Single and paired substitutions in a minibinder against a SMI1/KNR4 family protein

The target is a SMI1/KNR4 family protein from Bacteroidales, possibly one domain of it, with the sequence MTVEDFINKAKNQDSRNFFEPYTGDISSVPSGIVELYRKANPINVEIDTRKFGSIHFYPLEDLENLKNDYSFMPKDSFIFASNNGDPIFIENSRFYITYESRFNPEQLSDSFESFLDYIKIK
The starting minibinder, which serves as the first template, has the sequence MSLTKEEILERVKEFDPEVVEELREELEELIEEFLKNFDPNKITRVPNPEAGIYITAYKSLDPGGYKLKIIIDRPDGVKELIIPFAPEDLKLN

Computed backbone of the complex, before any changes:
Amino acid sequence: MTVEDFINKAKNQDSRNFFEPYTGDISSVPSGIVELYRKANPINVEIDTRKFGSIHFYPLEDLENLKNDYSFMPKDSFIFASNNGDPIFIENSRFYITYESRFNPEQLSDSFESFLDYIKIK
Amino acid sequence: MSLTKEEILERVKEFDPEVVEELREELEELIEEFLKNFDPNKITRVPNPEAGIYITAYKSLDPGGYKLKIIIDRPDGVKELIIPFAPEDLKLN
Repeated sequence: MTVEDFINKAKNQDSRNFFEPYTGDISSVPSGIVELYRKANPINVEIDTRKFGSIHFYPLEDLENLKNDYSFMPKDSFIFASNNGDPIFIENSRFYITYESRFNPEQLSDSFESFLDYIKIK
Repeated sequence: MSLTKEEILERVKEFDPEVVEELREELEELIEEFLKNFDPNKITRVPNPEAGIYITAYKSLDPGGYKLKIIIDRPDGVKELIIPFAPEDLKLN
């Protein structure tokens, strides 16, 4: 699933899902997800999936505060989403989920497009 | 619907009766702390790592606007109870 397909599916799933193009500095965003933030910064996005149920996507502006909310996470992990509070993150160009209470990561995919396929967006 | 300490505890008892049997006092203290400190503008976290119990609340697009999560993180595994709520449902007694 491409970023553009994801945006269209998200908007069709719920009219409250809102994306806004971001023109600021994205140098801190890993290359594996930068296309999302360039094209469509998720302002208020929550997605229903068959694999996990609800996944919340965070706007770029919130990412620094997420580090404080998940301070137990390795410092080079890039948290961009959560499944009912369990952080979804990128480390070494791979996509993972872990519990918010303990670091026990499970690899989900090797790319953002395959991540979107893996979660089975309704 | 009203979410008091007693109602939250009853939901935990239905979910994991053994944790309520062993850790009732720790659960009650944590639930009271959560009810006192809930902030609708941030992720509210009330941890007890020694007991392996955590209470978290965060915004959601689900009805009510929030989810309460009670995490039981013990050597045998991690269990997570999710309770949707609106801020006006929370009652500190």
Structures and effects on binding are all computed here, not measured, and whether any of these designs binds in reality is unknown.

The first mutant carries two substitutions in the binder, arginine 74 to glutamate on strand 3 and valine 78 to tyrosine on strand 4. Its predicted outcome is a loss of affinity, so the starting design remains the template. In the template, the backbone of Arg74 hydrogen-bonds to the target's Arg102, and Val78 packs against the target's Tyr99 and Arg102. Glu74 has no steady contact, and Tyr78 keeps only Arg102. Binder residues Tyr58, Lys67 and Lys69 also lose contacts around the target's Asn84 and Glu100. The two effects cannot be separated.

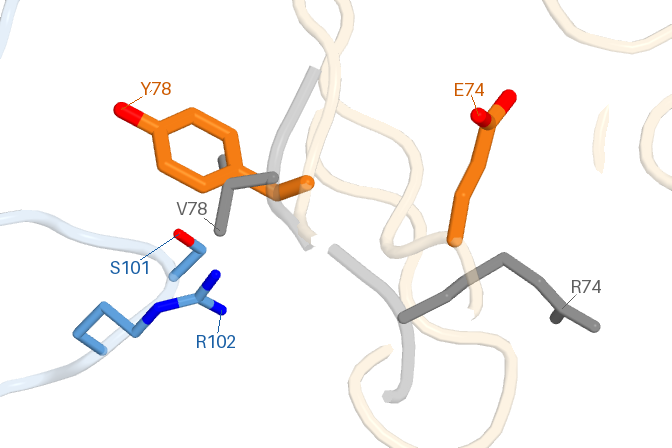
Arginine 74 to glutamate and valine 78 to tyrosine, with the old side chains in gray, the new ones in orange and the target's Ser101 and Arg102 in blue; the old binder is laid onto the new pose. Dashes in these pictures mark polar contacts in a single prediction; the text counts only contacts that most of the models share.

The next substitution is serine 60 to alanine, in a binder loop. It is annotated as probably a worse binder, and the template is unchanged. Ser60 hydrogen-bonds to the target's Glu46, whereas Ala60 only grazes that residue. Alanine has no polar side-chain group to offer a carboxylate, which may account for the loss, even though the binder's Lys67 now forms a salt bridge with Glu46.

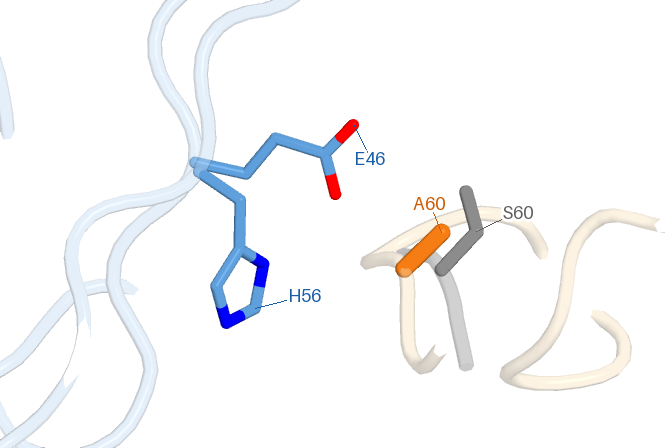
Serine 60 to alanine, with the target's Glu46 and His56.

Aspartate 73 to leucine, on strand 3, follows. The mutant's predicted grip on the target is looser than before, and the template stands. Asp73 hydrogen-bonds to and packs on the target's Ser101 and forms a salt bridge with its Arg102. Leu73 retains only the packing on Ser101. An uncharged side chain cannot pair with Arg102, and this is the likely cost, although several neighbouring contacts shift as well.

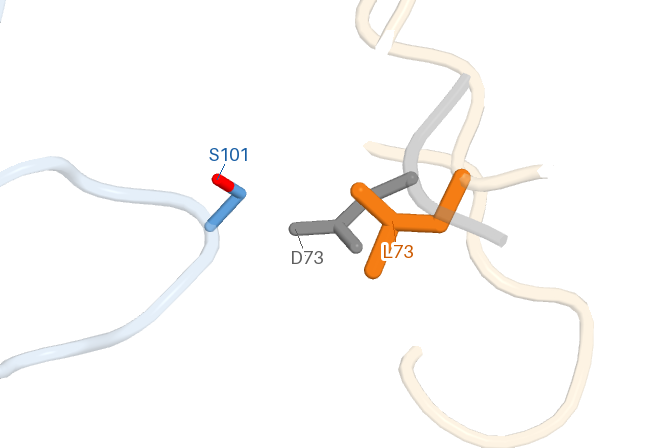
Aspartate 73 to leucine near the target's Ser101, with the old binder laid onto the new pose.

Serine 60 is then replaced by arginine. The mutant is predicted to stick to the target worse than the template, which is retained. On charge alone, arginine might be expected to suit Glu46, yet Arg60 hardly meets it in the model, and the hydrogen bond made by serine is gone. Elsewhere, the binder's Ile43 no longer packs on the target's Asp69, while its Leu61 gains packing on Val45. The contacts do not clearly explain the result.

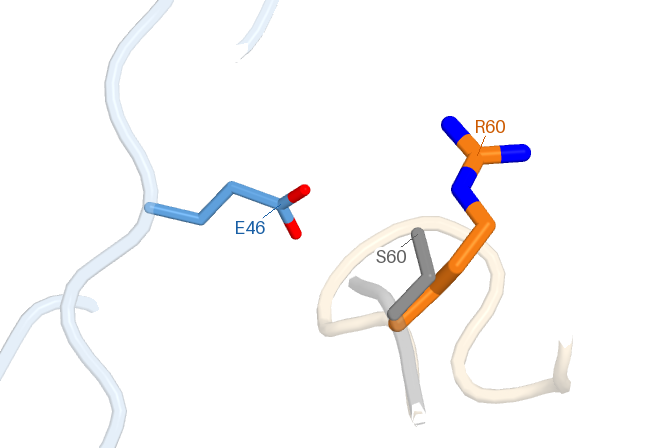
Serine 60 to arginine, with the target's Glu46.

Lysine 42 to arginine lies in the loop before strand 1. Modelling suggests that the binder gains affinity for the target, and this mutant becomes the new template. Lys42 has no steady contact with the target, but Arg42 packs on the target's Asn65 and Asp69 and forms a salt bridge with Asp69. The binder's Ile43 and Arg45 also gain packing, on Leu66 and Phe72 respectively. The hydrogen bonds from Ser60 to Glu46 and from Asp73 to Ser101 disappear, so the gain is not free. The new pairing of opposite charges probably contributes most directly.

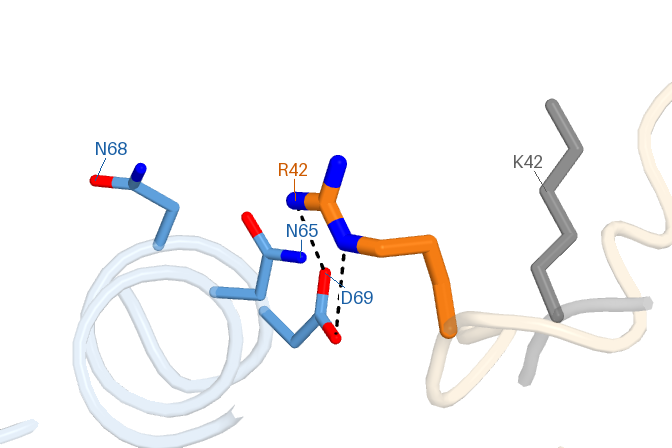
Lysine 42 to arginine, with the target's Asn65, Asn68 and Asp69.

In the mutant with arginine 45 to lysine, on strand 1, the predicted interaction with the target suffers, and the template does not change. Arg45 packs on the target's Tyr70 and Phe72, forms a salt bridge with Glu100 and hydrogen-bonds to that residue's backbone. Lys45 keeps the salt bridge and reaches Asp69, but leaves both aromatic residues. Lysine carries the same charge without arginine's broad, flat end, which may be why it covers those rings less well. The binder's Arg42 also loses its packing.

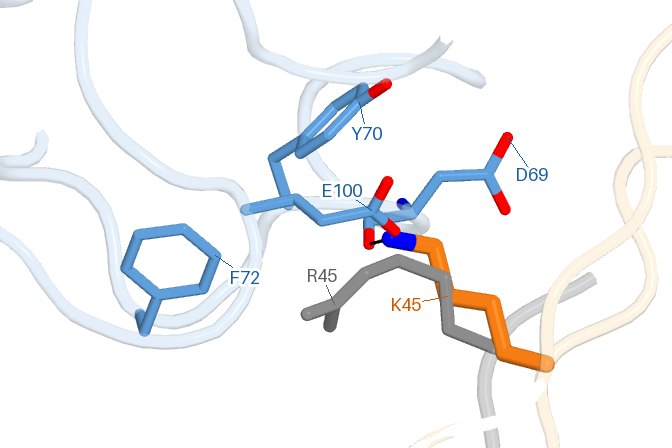
Arginine 45 to lysine, with the target's Asp69, Tyr70, Phe72 and Glu100.

For lysine 69 to isoleucine, on strand 3, the predicted outcome is a large loss of affinity, and the template is kept. Lys69 forms salt bridges with the target's Asp86 and Glu100, packs on Glu100 and hydrogen-bonds to the backbone of Asn84. The model of the mutant does not settle on a trustworthy placement, so its own contacts cannot be read. Removing a positive charge from between two acidic residues is nevertheless a plausible cause.

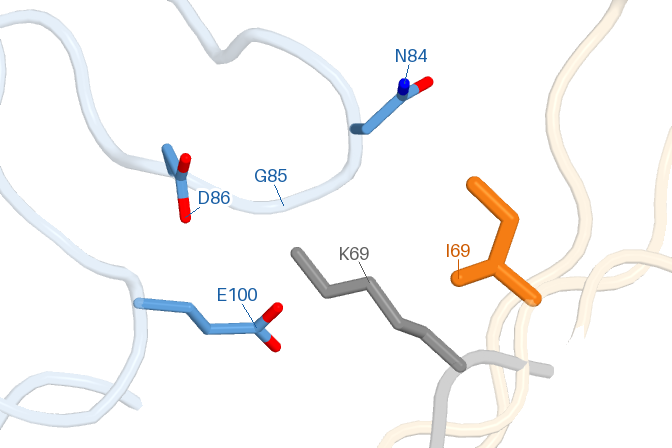
Lysine 69 to isoleucine, with the target's Asn84, Gly85, Asp86 and Glu100.

The same lysine 69 to isoleucine substitution is next paired with leucine 61 to phenylalanine, in the loop after strand 2. The double mutant is annotated as probably a worse binder than the template, which stays in place. Phe61 spreads over more of the target than Leu61 does, adding Asp14, Asn17 and Asn44 to Arg16 and Glu46. Ile69, however, packs only on Asn84, and the binder's Arg42 loses its contacts with Asn65 and Asp69. The missing charge at position 69 again probably weighs against the mutant; the effect of Phe61 alone remains unknown.

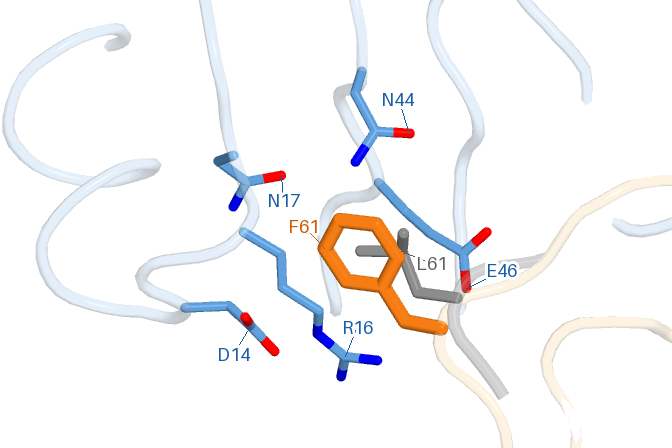
Leucine 61 to phenylalanine, with the target's Asp14, Arg16, Asn17, Asn44 and Glu46.

Another double mutant combines arginine 45 to alanine with valine 78 to isoleucine. Its predicted grip on the target is much looser than before, and the template is not replaced. Ala45 has no steady contact, so the salt bridge with Glu100 and the packing on Tyr70 and Phe72 both vanish. Ile78 packs on Tyr99 and Arg102, where Val78 has only a marginal touch on Arg102. The loss of Arg45's charge and bulk is the likelier cause, though the pair does not prove it.

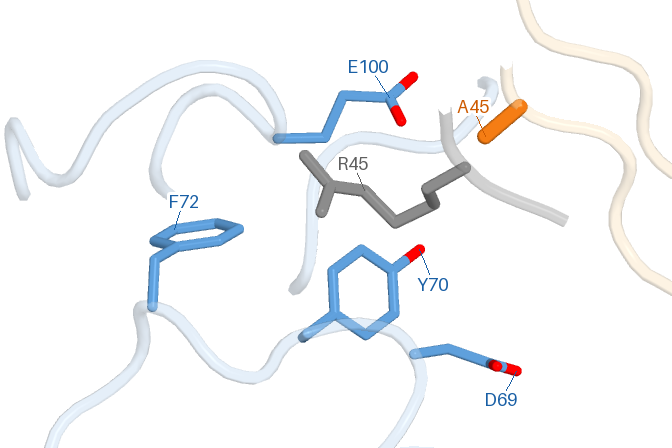
Arginine 45 to alanine, with the target's Asp69, Tyr70, Phe72 and Glu100.

Position 42 is revisited with arginine 42 to glutamine. This mutant is predicted to stick to the target far worse than the template, which is carried forward as it was. Gln42 has no steady contact, and the salt bridge with Asp69 is lost. Ser60 and Asp73 recover their hydrogen bonds to Glu46 and Ser101, but packing by Ile43 and Arg45 declines. Glutamine is polar but uncharged, and so cannot replace arginine's ionic pairing with Asp69.

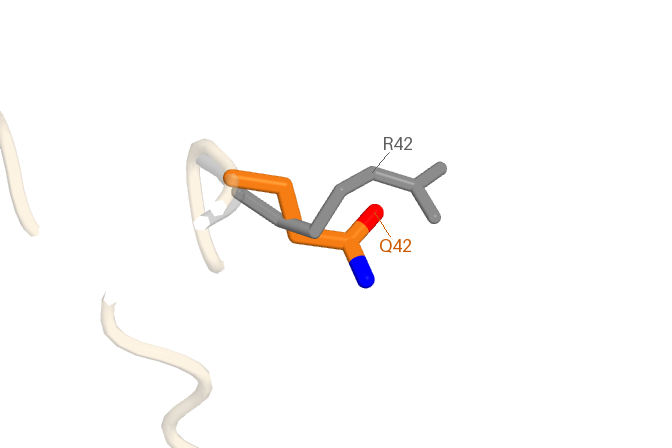
Arginine 42 to glutamine, with the old binder laid onto the new pose; no target residue is close enough to be drawn.

Tyrosine 58 to glutamate is placed on strand 2. Modelling suggests that the binder loses a great deal of affinity for the target, and the template persists. The binder's Tyr58 packs on the target's Asn84 and Gly85. Glu58 instead hydrogen-bonds to the target's own Tyr58, to Ser82 and to the backbone of Gly85. These new polar contacts evidently do not compensate in the prediction, perhaps because the aromatic packing surface is gone.

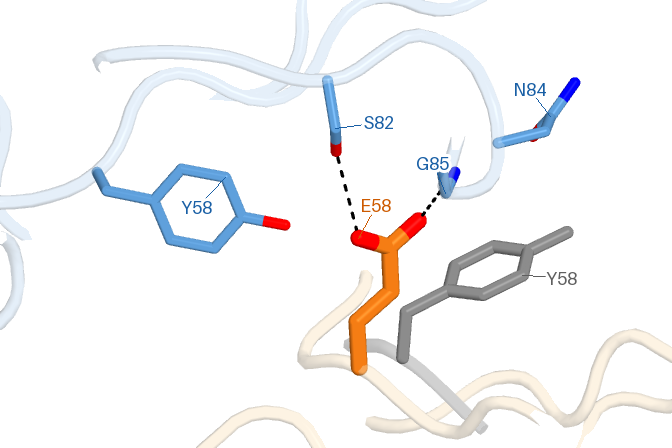
Tyrosine 58 to glutamate, with the target's Tyr58, Ser82, Asn84 and Gly85.

Lysine 69 to arginine and aspartate 73 to glycine are combined in the next mutant. The predicted interaction with the target suffers, and the template is unaltered. Arg69 preserves the salt bridges with Asp86 and Glu100 and packs on Asn84 instead of Glu100. Gly73 has no side chain with which to hold Arg102, and that salt bridge is lost. The second change looks the more harmful, but the pair does not isolate it.

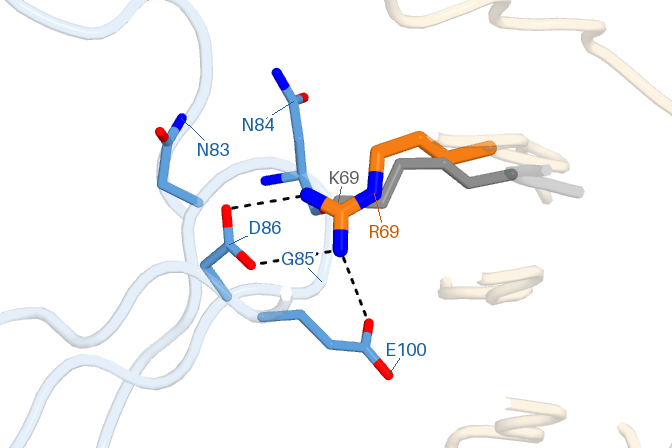
Lysine 69 to arginine, with the target's Asn83, Asn84, Gly85, Asp86 and Glu100.

A further double mutant carries tyrosine 58 to phenylalanine and leucine 61 to glutamine. The predicted outcome is a gain of affinity, and the mutant becomes the template. Phe58 maintains the packing on Asn84 and Gly85. Gln61 keeps Leu61's contacts with Arg16 and Glu46 and adds hydrogen bonds to Asn17 and to the backbone of Asn44. A polar side chain suits these polar neighbours, which may help, but the share of each substitution is unresolved.

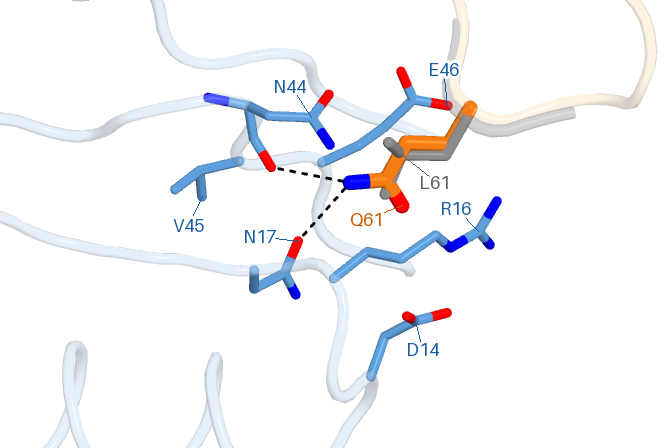
Leucine 61 to glutamine, with the target's Asp14, Arg16, Asn17, Asn44, Val45 and Glu46.

Glutamine 61 is then changed to arginine. The mutant is annotated as probably a worse binder, and the glutamine template remains. Arg61 retains the hydrogen bonds to Asn17 and to the backbone of Asn44 and gains a salt bridge with Asp14. It also brings a positive charge close to the target's Arg16, and the backbone hydrogen bond to that residue is lost. Repulsion between like charges may outweigh the new salt bridge.

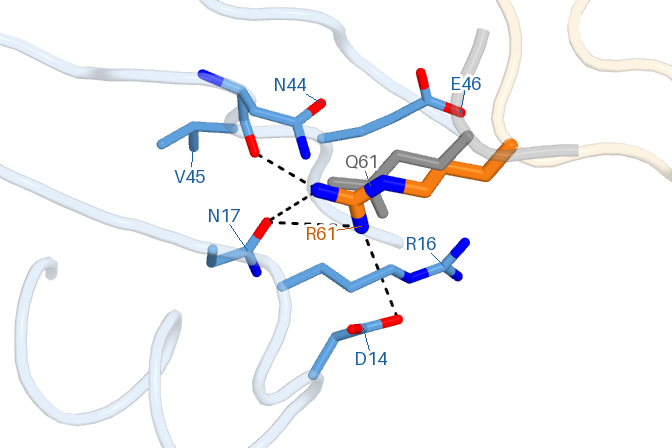
Glutamine 61 to arginine, with the target's Asp14, Arg16, Asn17, Asn44, Val45 and Glu46.

In isoleucine 71 to valine, on strand 3, the mutant's predicted grip on the target is tighter than before, and it replaces the template. Ile71 packs on the target's Glu100 and Ser101, whereas the shorter Val71 only brushes Ser101. Nearby, the binder's Arg45 hydrogen-bonds to Ser71 and to the backbone of Asp69, and Tyr54 packs on Glu100, while Thr56 lets go of Glu100. The contacts at position 71 itself do not explain the improvement.

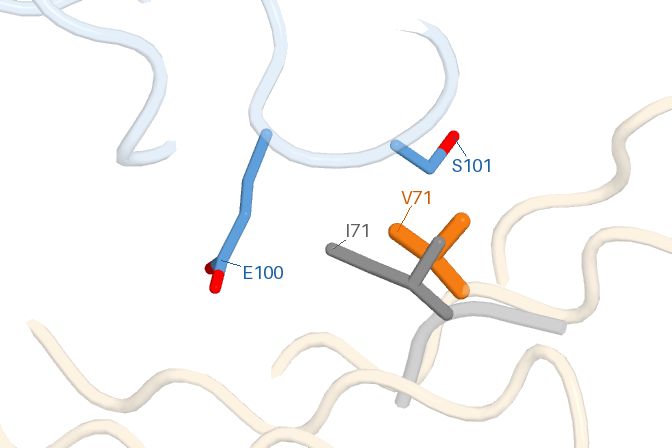
Isoleucine 71 to valine, with the target's Glu100 and Ser101.

Arginine 42 to lysine restores the starting residue within the improved binder. This mutant is predicted to stick to the target worse than the template, which is retained. Lys42 packs on Asp69 but loses both the salt bridge with it and the packing on Asn65. Lysine has the charge, yet does not place it as usefully here.

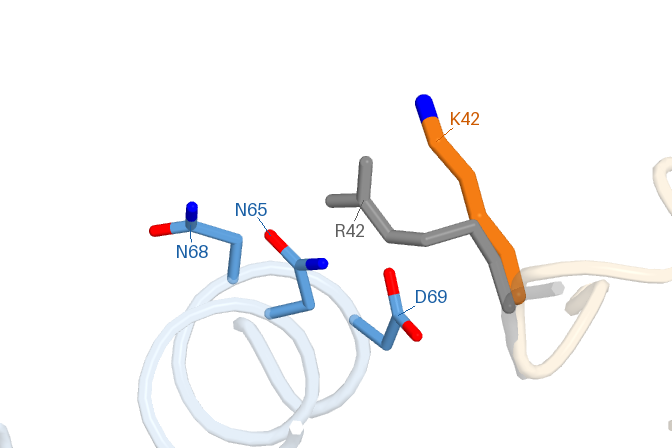
Arginine 42 to lysine, with the target's Asn65, Asn68 and Asp69.

The best design overall is therefore the isoleucine 71 to valine mutant, which also carries arginine 42, phenylalanine 58 and glutamine 61. It is predicted to bind far better than the starting design, and its sequence is MSLTKEEILERVKEFDPEVVEELREELEELIEEFLKNFDPNRITRVPNPEAGIYITAFKSQDPGGYKLKIVIDRPDGVKELIIPFAPEDLKLN

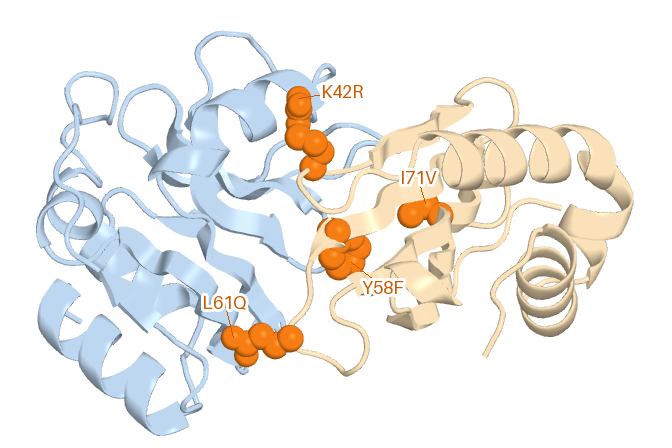
The whole final complex, with the target in pale blue, the binder in pale orange and the side chains that differ from the start as orange spheres.

The predictions favor a binder that answers this target's acidic and aromatic patches with well-placed positive charge. Arginine is preferred at position 42, where it pairs with Asp69; lysine is weaker and glutamine much weaker. Arginine is also preferred at position 45, where it joins Glu100 to Tyr70 and Phe72. Position 69 needs a positive charge facing Asp86 and Glu100; lysine serves, and arginine is untested on its own. Position 73 appears to need an acid for Arg102, since leucine is worse and glycine is worse in combination.

At position 58, an aromatic side chain is favored over glutamate, with phenylalanine acceptable at least alongside glutamine 61. At position 61, glutamine is favored over arginine, which approaches Arg16; its advantage over leucine is seen only in a pair. Serine at position 60 is preferred to alanine or arginine in the starting design, although its hydrogen bond to Glu46 is absent from the best one. Valine is favored over isoleucine at position 71 for reasons the contacts leave open, and the changes at positions 74 and 78 were never tested separately. Above all, the predictions advise against removing charge opposite Asp69, Asp86 or Glu100, and against judging a substitution by its number of contacts alone.